The target was a polymerase beta nucleotidyltransferase domain-containing protein from Sphingobacteriaceae.

Target sequence: MTDYLKIVKEIILKRVPLRDYSVFLFGSRARATNHDKSDIDVGVWGNAPLSKFLKSDLQDELDESIVPYKIDVIDFYKASDEFKAQALQKIEIWSLSKDSKLNSEASPKL

Starting nanobody, numbered sequentially along the chain: QVQLVESGGGSVQAGGSLRLSCAASGYVSDILVMGWFRQAPGKEREGVAALLIVFGVAYYADSVKGRFTVSLDNAKNTVYLQMNSLKPEDTALYYCAALNSNNVRPFAEGLYNYWGQGTQVTVSA

Predicted structure:
């Protein structure tokens, strides 16, 4: 059986600058409430918006893959507090940025 | 590999405040979530608050929102639970717990790998 989440993870982790951005699965597949054809929801979160060009290139590679489901890549930088609170209730972390850990640990304004 | 030591429990009158501390030692770099759980007499243990360290995101049970605040002191590898406006219903044994799995569910106690021995909080009317 093809592990489509592994394919999606590999594509996203190759293109996203992982030093600056954390990457995680959320939505029905992270909650284990998904159906066979459920979307794959992936969050990306750093201290700045994800580059529009990088997001476009990423989406193109995902669309060209063998993954048969819609893949939603959501930039959490601009997401509402309500969306974040709901989405972050159940997640699977794929990669953690160094800057996110430092910001979380210290939560300081420089 | 990770040791958690709670402190700061005690007795207080309703309306009072306490601050619990949870000092983490050992291989703390893999910890993703620090959680606070409590167990009142005759009740199941329940999640109270949690901090997803990577994002600085705090989670709270509805019963404590607005009254409790979780925070982290990175330099001391210590998580705090500031408990204000305490009620008799808050009386419980409070546990600190740490999750080092990429599967994050802040109040799913079965996912937490490391646990402290607990500190008692008693709130009198």
């Amino acid at each position: 059986m093809t592990d489509y989440l592994k394919i999606v993870k590999e594509i996203i982790l190759k293109r996203v600058p992982l030093r600056d951005y954390s990457v995680f699965l959320f939505g029905s597949r992270a909650r284990a409430t998904n159906h066979d054809k459920s979307d794959i929801d992936v969050g990306v979160w750093g201290n700045a918006p994800l580059s529009k060009f990088l997001k476009s290139d990423l989406q193109d590679e995902l669309d060209e893959s063998i993954v048969p489901y819609k893949i939603d890549v959501i930039d959490f930088y601009k997401a509402s507090d309500e969306f974040k609170a709901q989405a972050l209730q159940k997640i699977e972390i794929w990669s953690l940025s160094k800057d996110s850990k430092l910001n979380s640990e210290a939560s300081p304004k420089l | 590999q990770v040791q958690l030591v709670e402190s700061g429990g005690g007795s207080v009158q309703a309306g009072g405040s306490l601050r619990l501390s949870c000092a983490a030692s050992g291989y703390v770099s893999d910890i993703l979530v620090m959680g606070w759980f409590r167990q009142a007499p005759g009740k199941e243990r329940e999640g109270v608050a949690a901090l997803l360290i990577v994002f600085g995101v705090a989670y709270y049970a509805d019963s404590v929102k607005g009254r409790f605040t979780v925070s982290l002191d990175n330099a001391k590898n210590t998580v705090y639970l500031q408990m204000n406006s305490l009620k008799p219903e808050d009386t419980a044994l409070y546990y600190c717990a740490a999750l080092n799995s990429n599967n994050v569910r802040p109040f799913a106690e079965g996912l937490y790998n490391y646990w402290g021995q607990g500190t008692q909080v008693t709130v009198s009317a």

No binding was measured; all structures and outcomes here are computed predictions.

## Design 1: V54→P and G56→D

Predicted binding after V54→P and G56→D, both in the binder's CDR2, was better than that of the starting design. V54 had rested against target L96; proline kept that contact and also reached S100. G56 had grazed target S104, while aspartate found no steady partner. Binder V28, L72 and N74 gained contacts with target L102.

Proline restricts the backbone and may have held the loop in a useful shape, although this design did not separate the two mutations. Both were carried forward in what became the current lead.

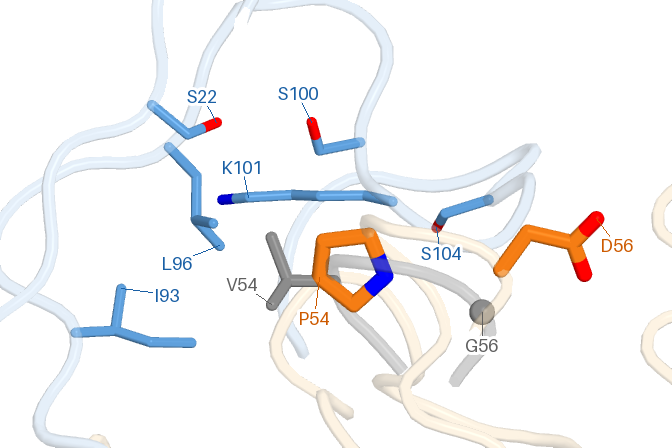
V54→P and G56→D near target L96, S100 and S104, with old side chains gray, new ones orange and target residues blue. In every panel, a dashed line is a polar contact in that particular model; the text counts only contacts that most of the models share.

## Design 2: V28→W, L32→Y and V57→E

In terms of predicted binding, V28→W and L32→Y in CDR1 with V57→E in CDR2 were a large step backward from the current lead. V28 had lain against target L102, L32 had brushed I93 and L96, and V57 had sat on W45 and L88. The mutant could not be placed reliably, so its contacts were unknown. A charge beside hydrophobic side chains may have been costly, as may the added bulk in CDR1.

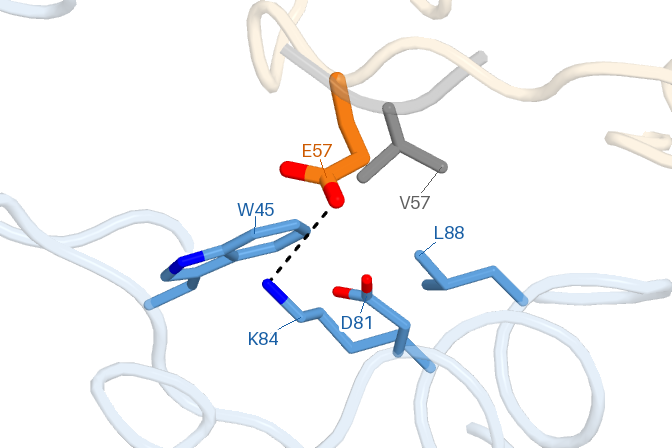
V57→E with target W45, D81, K84 and L88.

## Design 3: Y27→V, I31→Y and F55→Y

The Y27→V, I31→Y and F55→Y mutant was expected to bind far less avidly than the current lead. In CDR1, Y27 had lacked a steady partner and I31 had touched target L102. In CDR2, F55 had nestled among target S22, F24, W45 and L96.

No trustworthy complex emerged for the mutant. Tyrosine adds a hydroxyl that is costly to bury without a hydrogen bond, which could matter at position 55, but the CDR1 mutations may also have been responsible.

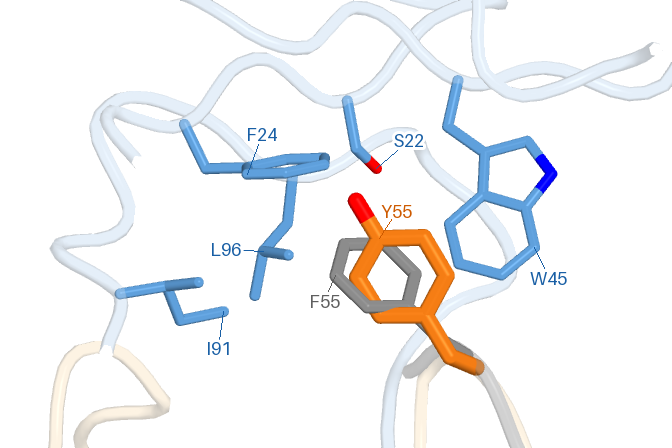
F55→Y laid onto the earlier design's pose, near target S22, F24, W45 and L96.

## Design 4: P54→V and R105→N

Combining P54→V with R105→N in CDR3 reduced modelled affinity relative to the current lead. Valine touched target L96 and S100, as proline had. Asparagine stayed against target K90 while removing the positive charge that arginine had placed beside it. These contacts did not explain the loss; giving up proline's rigidity was one possible cause.

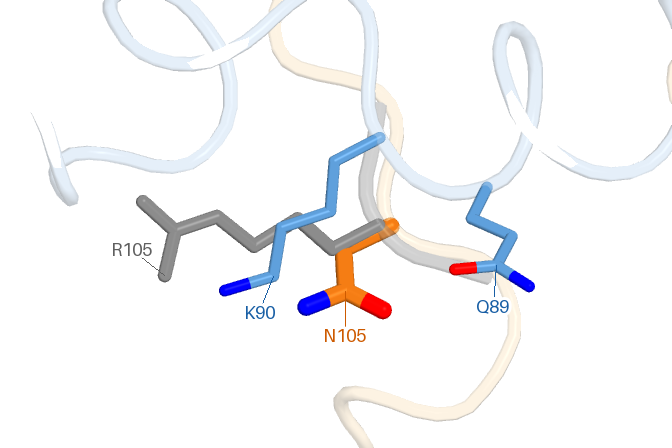
R105→N beside target Q89 and K90.

## Design 5: D30→Y and P54→L

The computed outcome of D30→Y and P54→L was a large loss of binding compared with the current lead. Neither residue at CDR1 position 30 engaged the target steadily. Leucine at 54 kept target L96 but lost S100, and neighbouring binder F55 exchanged target S22 for I91. A larger, more flexible residue may have disturbed the seating of CDR2, though an indirect effect of D30→Y could not be excluded.

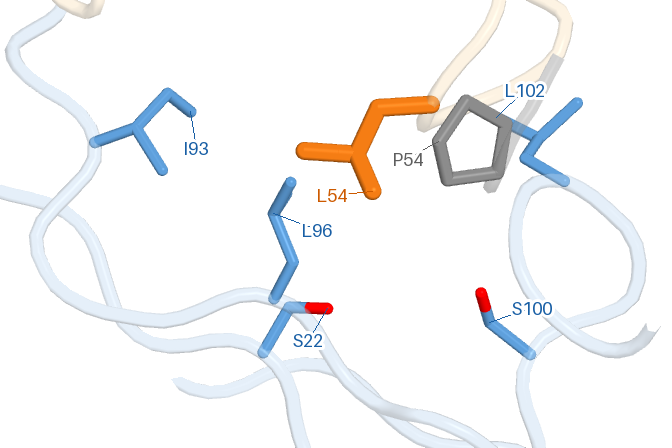
P54→L with target S22, I93, L96 and S100.

## Design 6: I31→T

The I31→T variant was predicted to bind about as well as the current lead. Isoleucine had pressed against target L102, which the smaller, more polar threonine only skimmed. The binder shifted: its V28, L72 and N74 all left target L102, and V28 met target K109 instead. Losing that packing at no clear cost suggested that it was replaceable. The mutation was not kept.

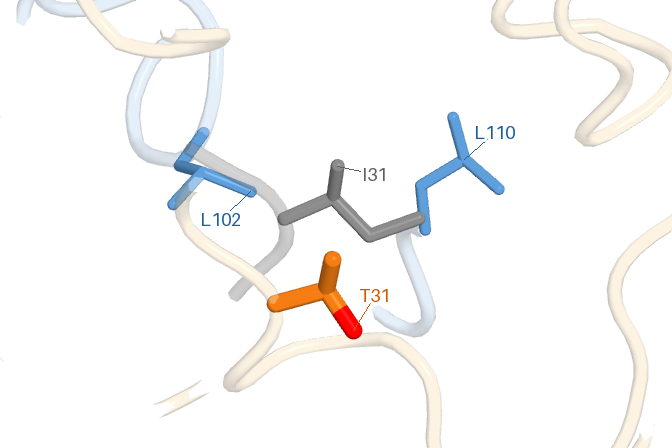
I31→T near target L102 and L110.

## Design 7: V28→T and I53→T

Modelled binding after V28→T and I53→T was worse than that of the current lead. Both original side chains had leaned on target L102. T53 in CDR2 still did, whereas T28 made only glancing contact with target L102 and N103. Threonine is branched like valine and isoleucine but less hydrophobic, so it may have made a poorer packing surface. The contacts alone did not show which mutation mattered.

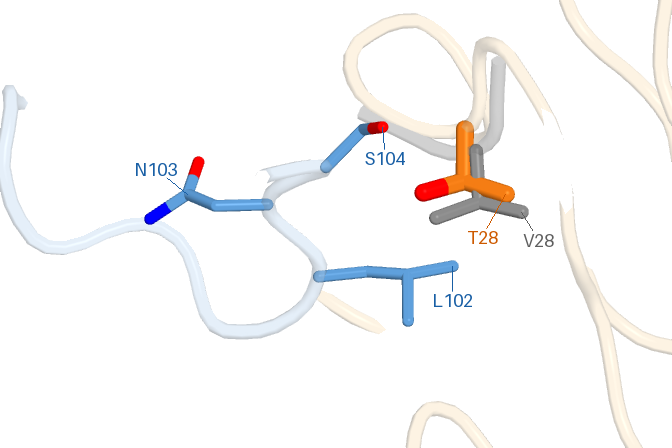
V28→T with target L102, N103 and S104.

## Design 8: S29→F and P54→Q

For predicted binding, S29→F with P54→Q was a major setback from the current lead. In CDR1, S29 had lightly touched target K101, L102 and S104; phenylalanine settled against S104 and formed a backbone hydrogen bond with S100. Binder I31 also bonded to target S100 and binder V28 met N103, while binder N74 left L102.

Glutamine, however, replaced proline's packing on target L96 and S100 with faint contacts along that stretch. The new CDR1 bonds may have failed to offset a looser CDR2, a reminder that added contacts need not improve a design.

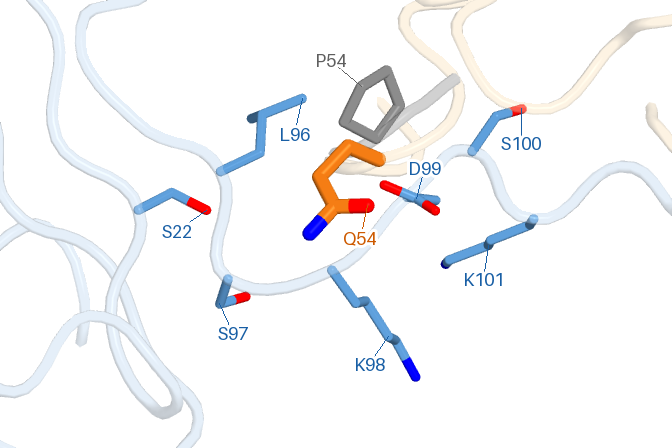
P54→Q along target residues L96 to K101.

## Design 9: R105→E

The R105→E mutant was expected to bind more avidly than the current lead. Arginine had lain against target K90, bringing like charges together. Glutamate preserved the packing and reversed the charge, most plausibly turning repulsion into attraction. Because this mutation stood alone, the gain could be assigned to it, and it joined V54→P and G56→D in the current lead.

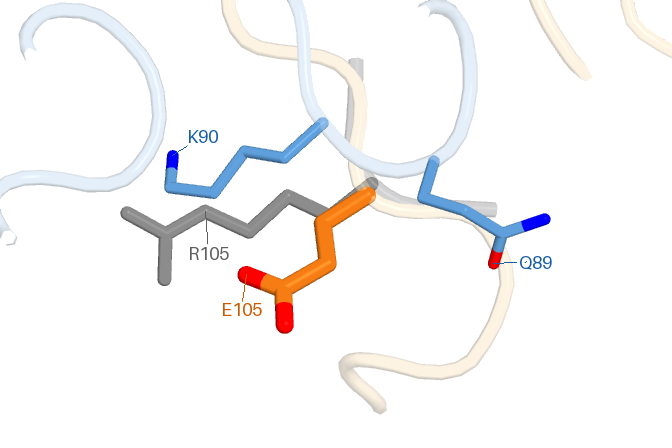
R105→E beside target Q89 and K90.

## Design 10: V28→T

On its own, V28→T left computed affinity about level with the current lead. Valine by now only brushed target L102 and N103, and threonine brushed L102, so there was little packing to lose. This pointed toward I53→T as the likelier liability in design 7, although the lead had changed in between. V28→T was not adopted here.

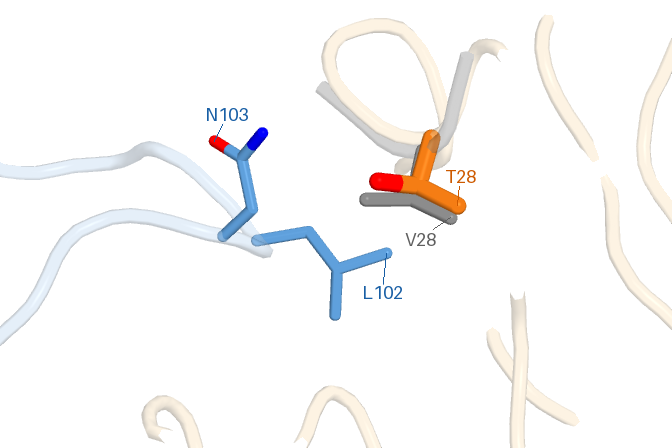
V28→T near target L102 and N103.

## Design 11: P54→G

The predicted result of P54→G was a loss of binding relative to the current lead. Without the proline ring, packing against target L96 and S100 disappeared. Glycine made a backbone hydrogen bond to S100, and binder F55 gained target I93, but these apparently did not compensate. This single mutation showed that proline itself was useful, probably through its compact nonpolar surface, its stiffness or both.

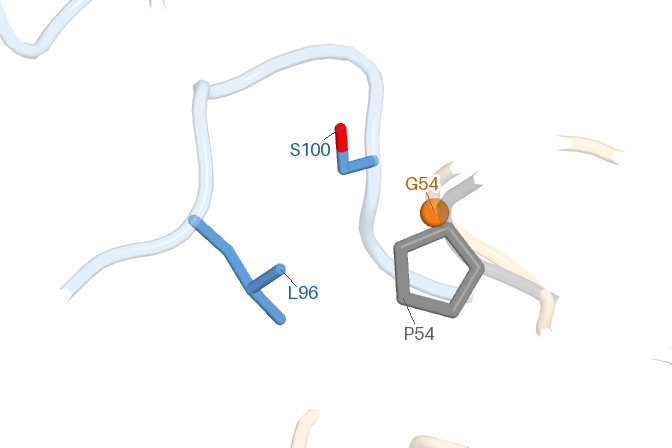
P54→G with target L96 and S100.

## Design 12: P54→V and E109→S

The variant with P54→V and E109→S was predicted to bind less avidly than the current lead. Valine stayed on target L96, but a backbone hydrogen bond replaced the packing against S100. The binder moved, bringing its V28, I31 and L72 onto target L110. Binder position 109, in CDR3, had no lasting contact before or after. Together with design 11, this made the missing proline the more likely cause.

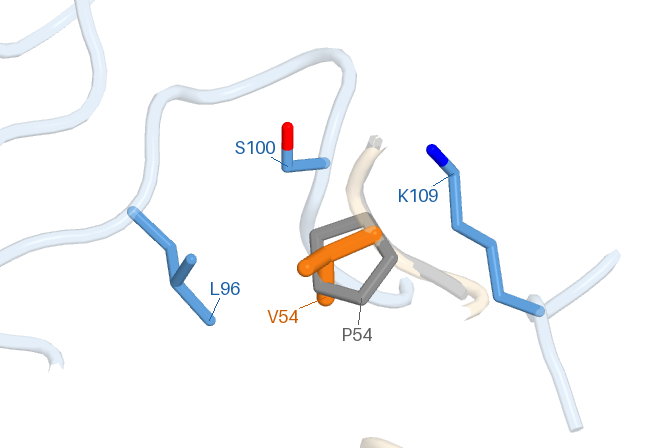
P54→V near target L96, S100 and K109.

## Design 13: S29→G, L52→K and N102→S

Computed binding after S29→G, L52→K and N102→S was far worse than that of the current lead. S29 had grazed target K101 and L102, and L52 in CDR2 had just reached I91. Binder N102, in CDR3, had both rested on target I93 and hydrogen-bonded with it, backbone to backbone.

The mutant had no dependable bound arrangement to inspect. Lysine may have brought charge too close to a hydrophobic surface, serine may have offered target I93 less support, or glycine may have loosened CDR1.

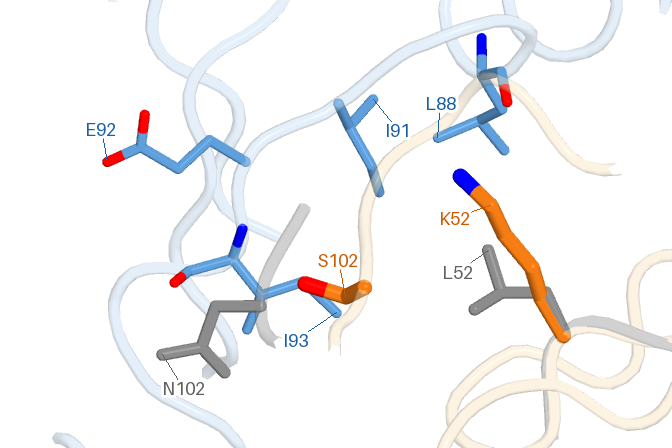
N102→S and L52→K laid onto the earlier design's pose, with target L88, I91, E92 and I93.

## Design 14: V28→T, L32→I and P106→I

In terms of predicted binding, V28→T, L32→I and P106→I together improved on the current lead. In CDR3, P106 had scarcely touched target Q89; isoleucine packed against it and formed a backbone-to-backbone hydrogen bond. Unlike proline, isoleucine has a backbone NH to donate, which may have helped extend the pairing along the target's strand.

I32 sat against target I93, which leucine had only skimmed, and T28 moved from the fringe of target L102 and N103 onto P108. As the binder shifted, its L52 gained target L88, its V57 and Y59 left that residue, and Y59 moved its hydrogen bond and packing to target A85. No single mutation could take the credit, and all three entered the current lead.

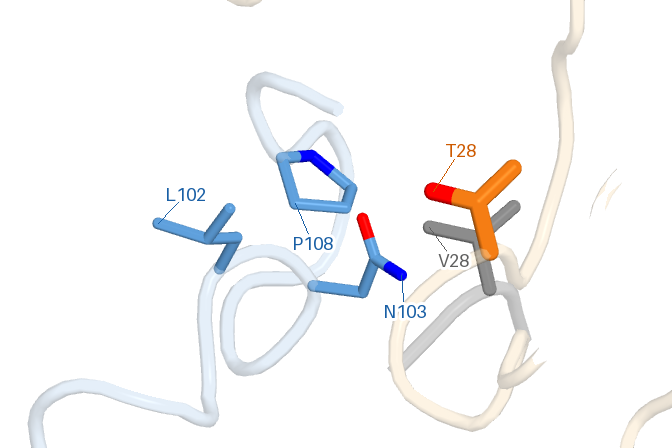
V28→T with target L102, N103 and P108.

## Design 15: F55→L and N103→K

The F55→L and N103→K mutant was expected to bind less avidly than the current lead. Leucine retained target F24, W45 and L88 but no longer reached S22. In CDR3, N103 had brushed target I91 and E92, and lysine lay against E92. Binder Y59 regained target L88, while binder L52 lost it and framework N77 lost its hold on target K109.

Lysine near glutamate is usually acceptable, so losing the aromatic ring seemed the likelier problem, though neither mutation was tested alone.

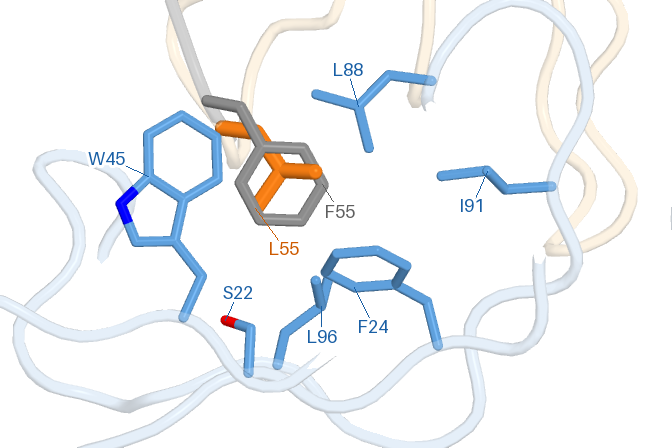
F55→L among target S22, F24, W45 and L88.

## Design 16: A58→T

A58→T in CDR2 was predicted to be roughly affinity-neutral relative to the current lead. Neither alanine nor threonine held a steady contact with the target. The binder nevertheless shifted, separating its framework residues L72 and N77 from target L110 and K109, respectively. These contacts with the target's tail therefore appeared dispensable. The mutation was left out.

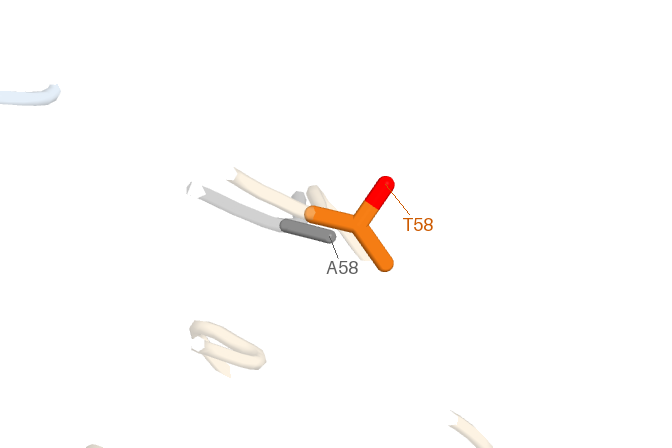
A58→T, with no target residue close enough to be drawn.

## The final design

Design 14 was the best overall and was predicted to bind far better than the starting nanobody. It carried V28→T, L32→I, V54→P, G56→D, R105→E and P106→I. Its complex was modelled with confidence and included a salt bridge between binder E105 and target K90.

Final sequence: QVQLVESGGGSVQAGGSLRLSCAASGYTSDIIVMGWFRQAPGKEREGVAALLIPFDVAYYADSVKGRFTVSLDNAKNTVYLQMNSLKPEDTALYYCAALNSNNVEIFAEGLYNYWGQGTQVTVSA

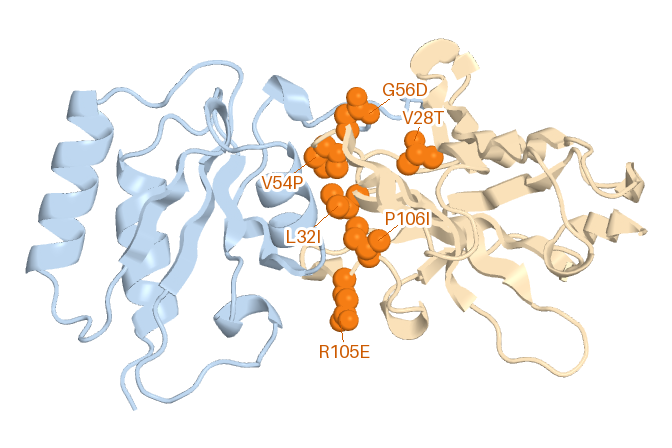
The final complex, with the target pale blue, the binder pale orange and side chains that differ from the start as orange spheres.

The predictions favored a CDR3 that paired backbone to backbone with the target: binder N102 with I93, V104 with I91 and I106 with Q89, each also packing against its partner. Binder position 105 did better with an acidic side chain facing target K90. In CDR2, they favored proline at 54 against target L96 and, less certainly, phenylalanine at 55 against F24, W45 and L88. Binder I32, L52 and Y59 supplied the surrounding packing, whereas contacts with the target's tail, from L102 onward, could often be exchanged at little predicted cost.

The predictions argued against a positive charge at binder position 105 and against replacing P54. More tentatively, because those mutations came in groups, they disfavored charges at binder positions 52 and 57, a polar residue at 53, and bulky aromatics introduced into CDR1.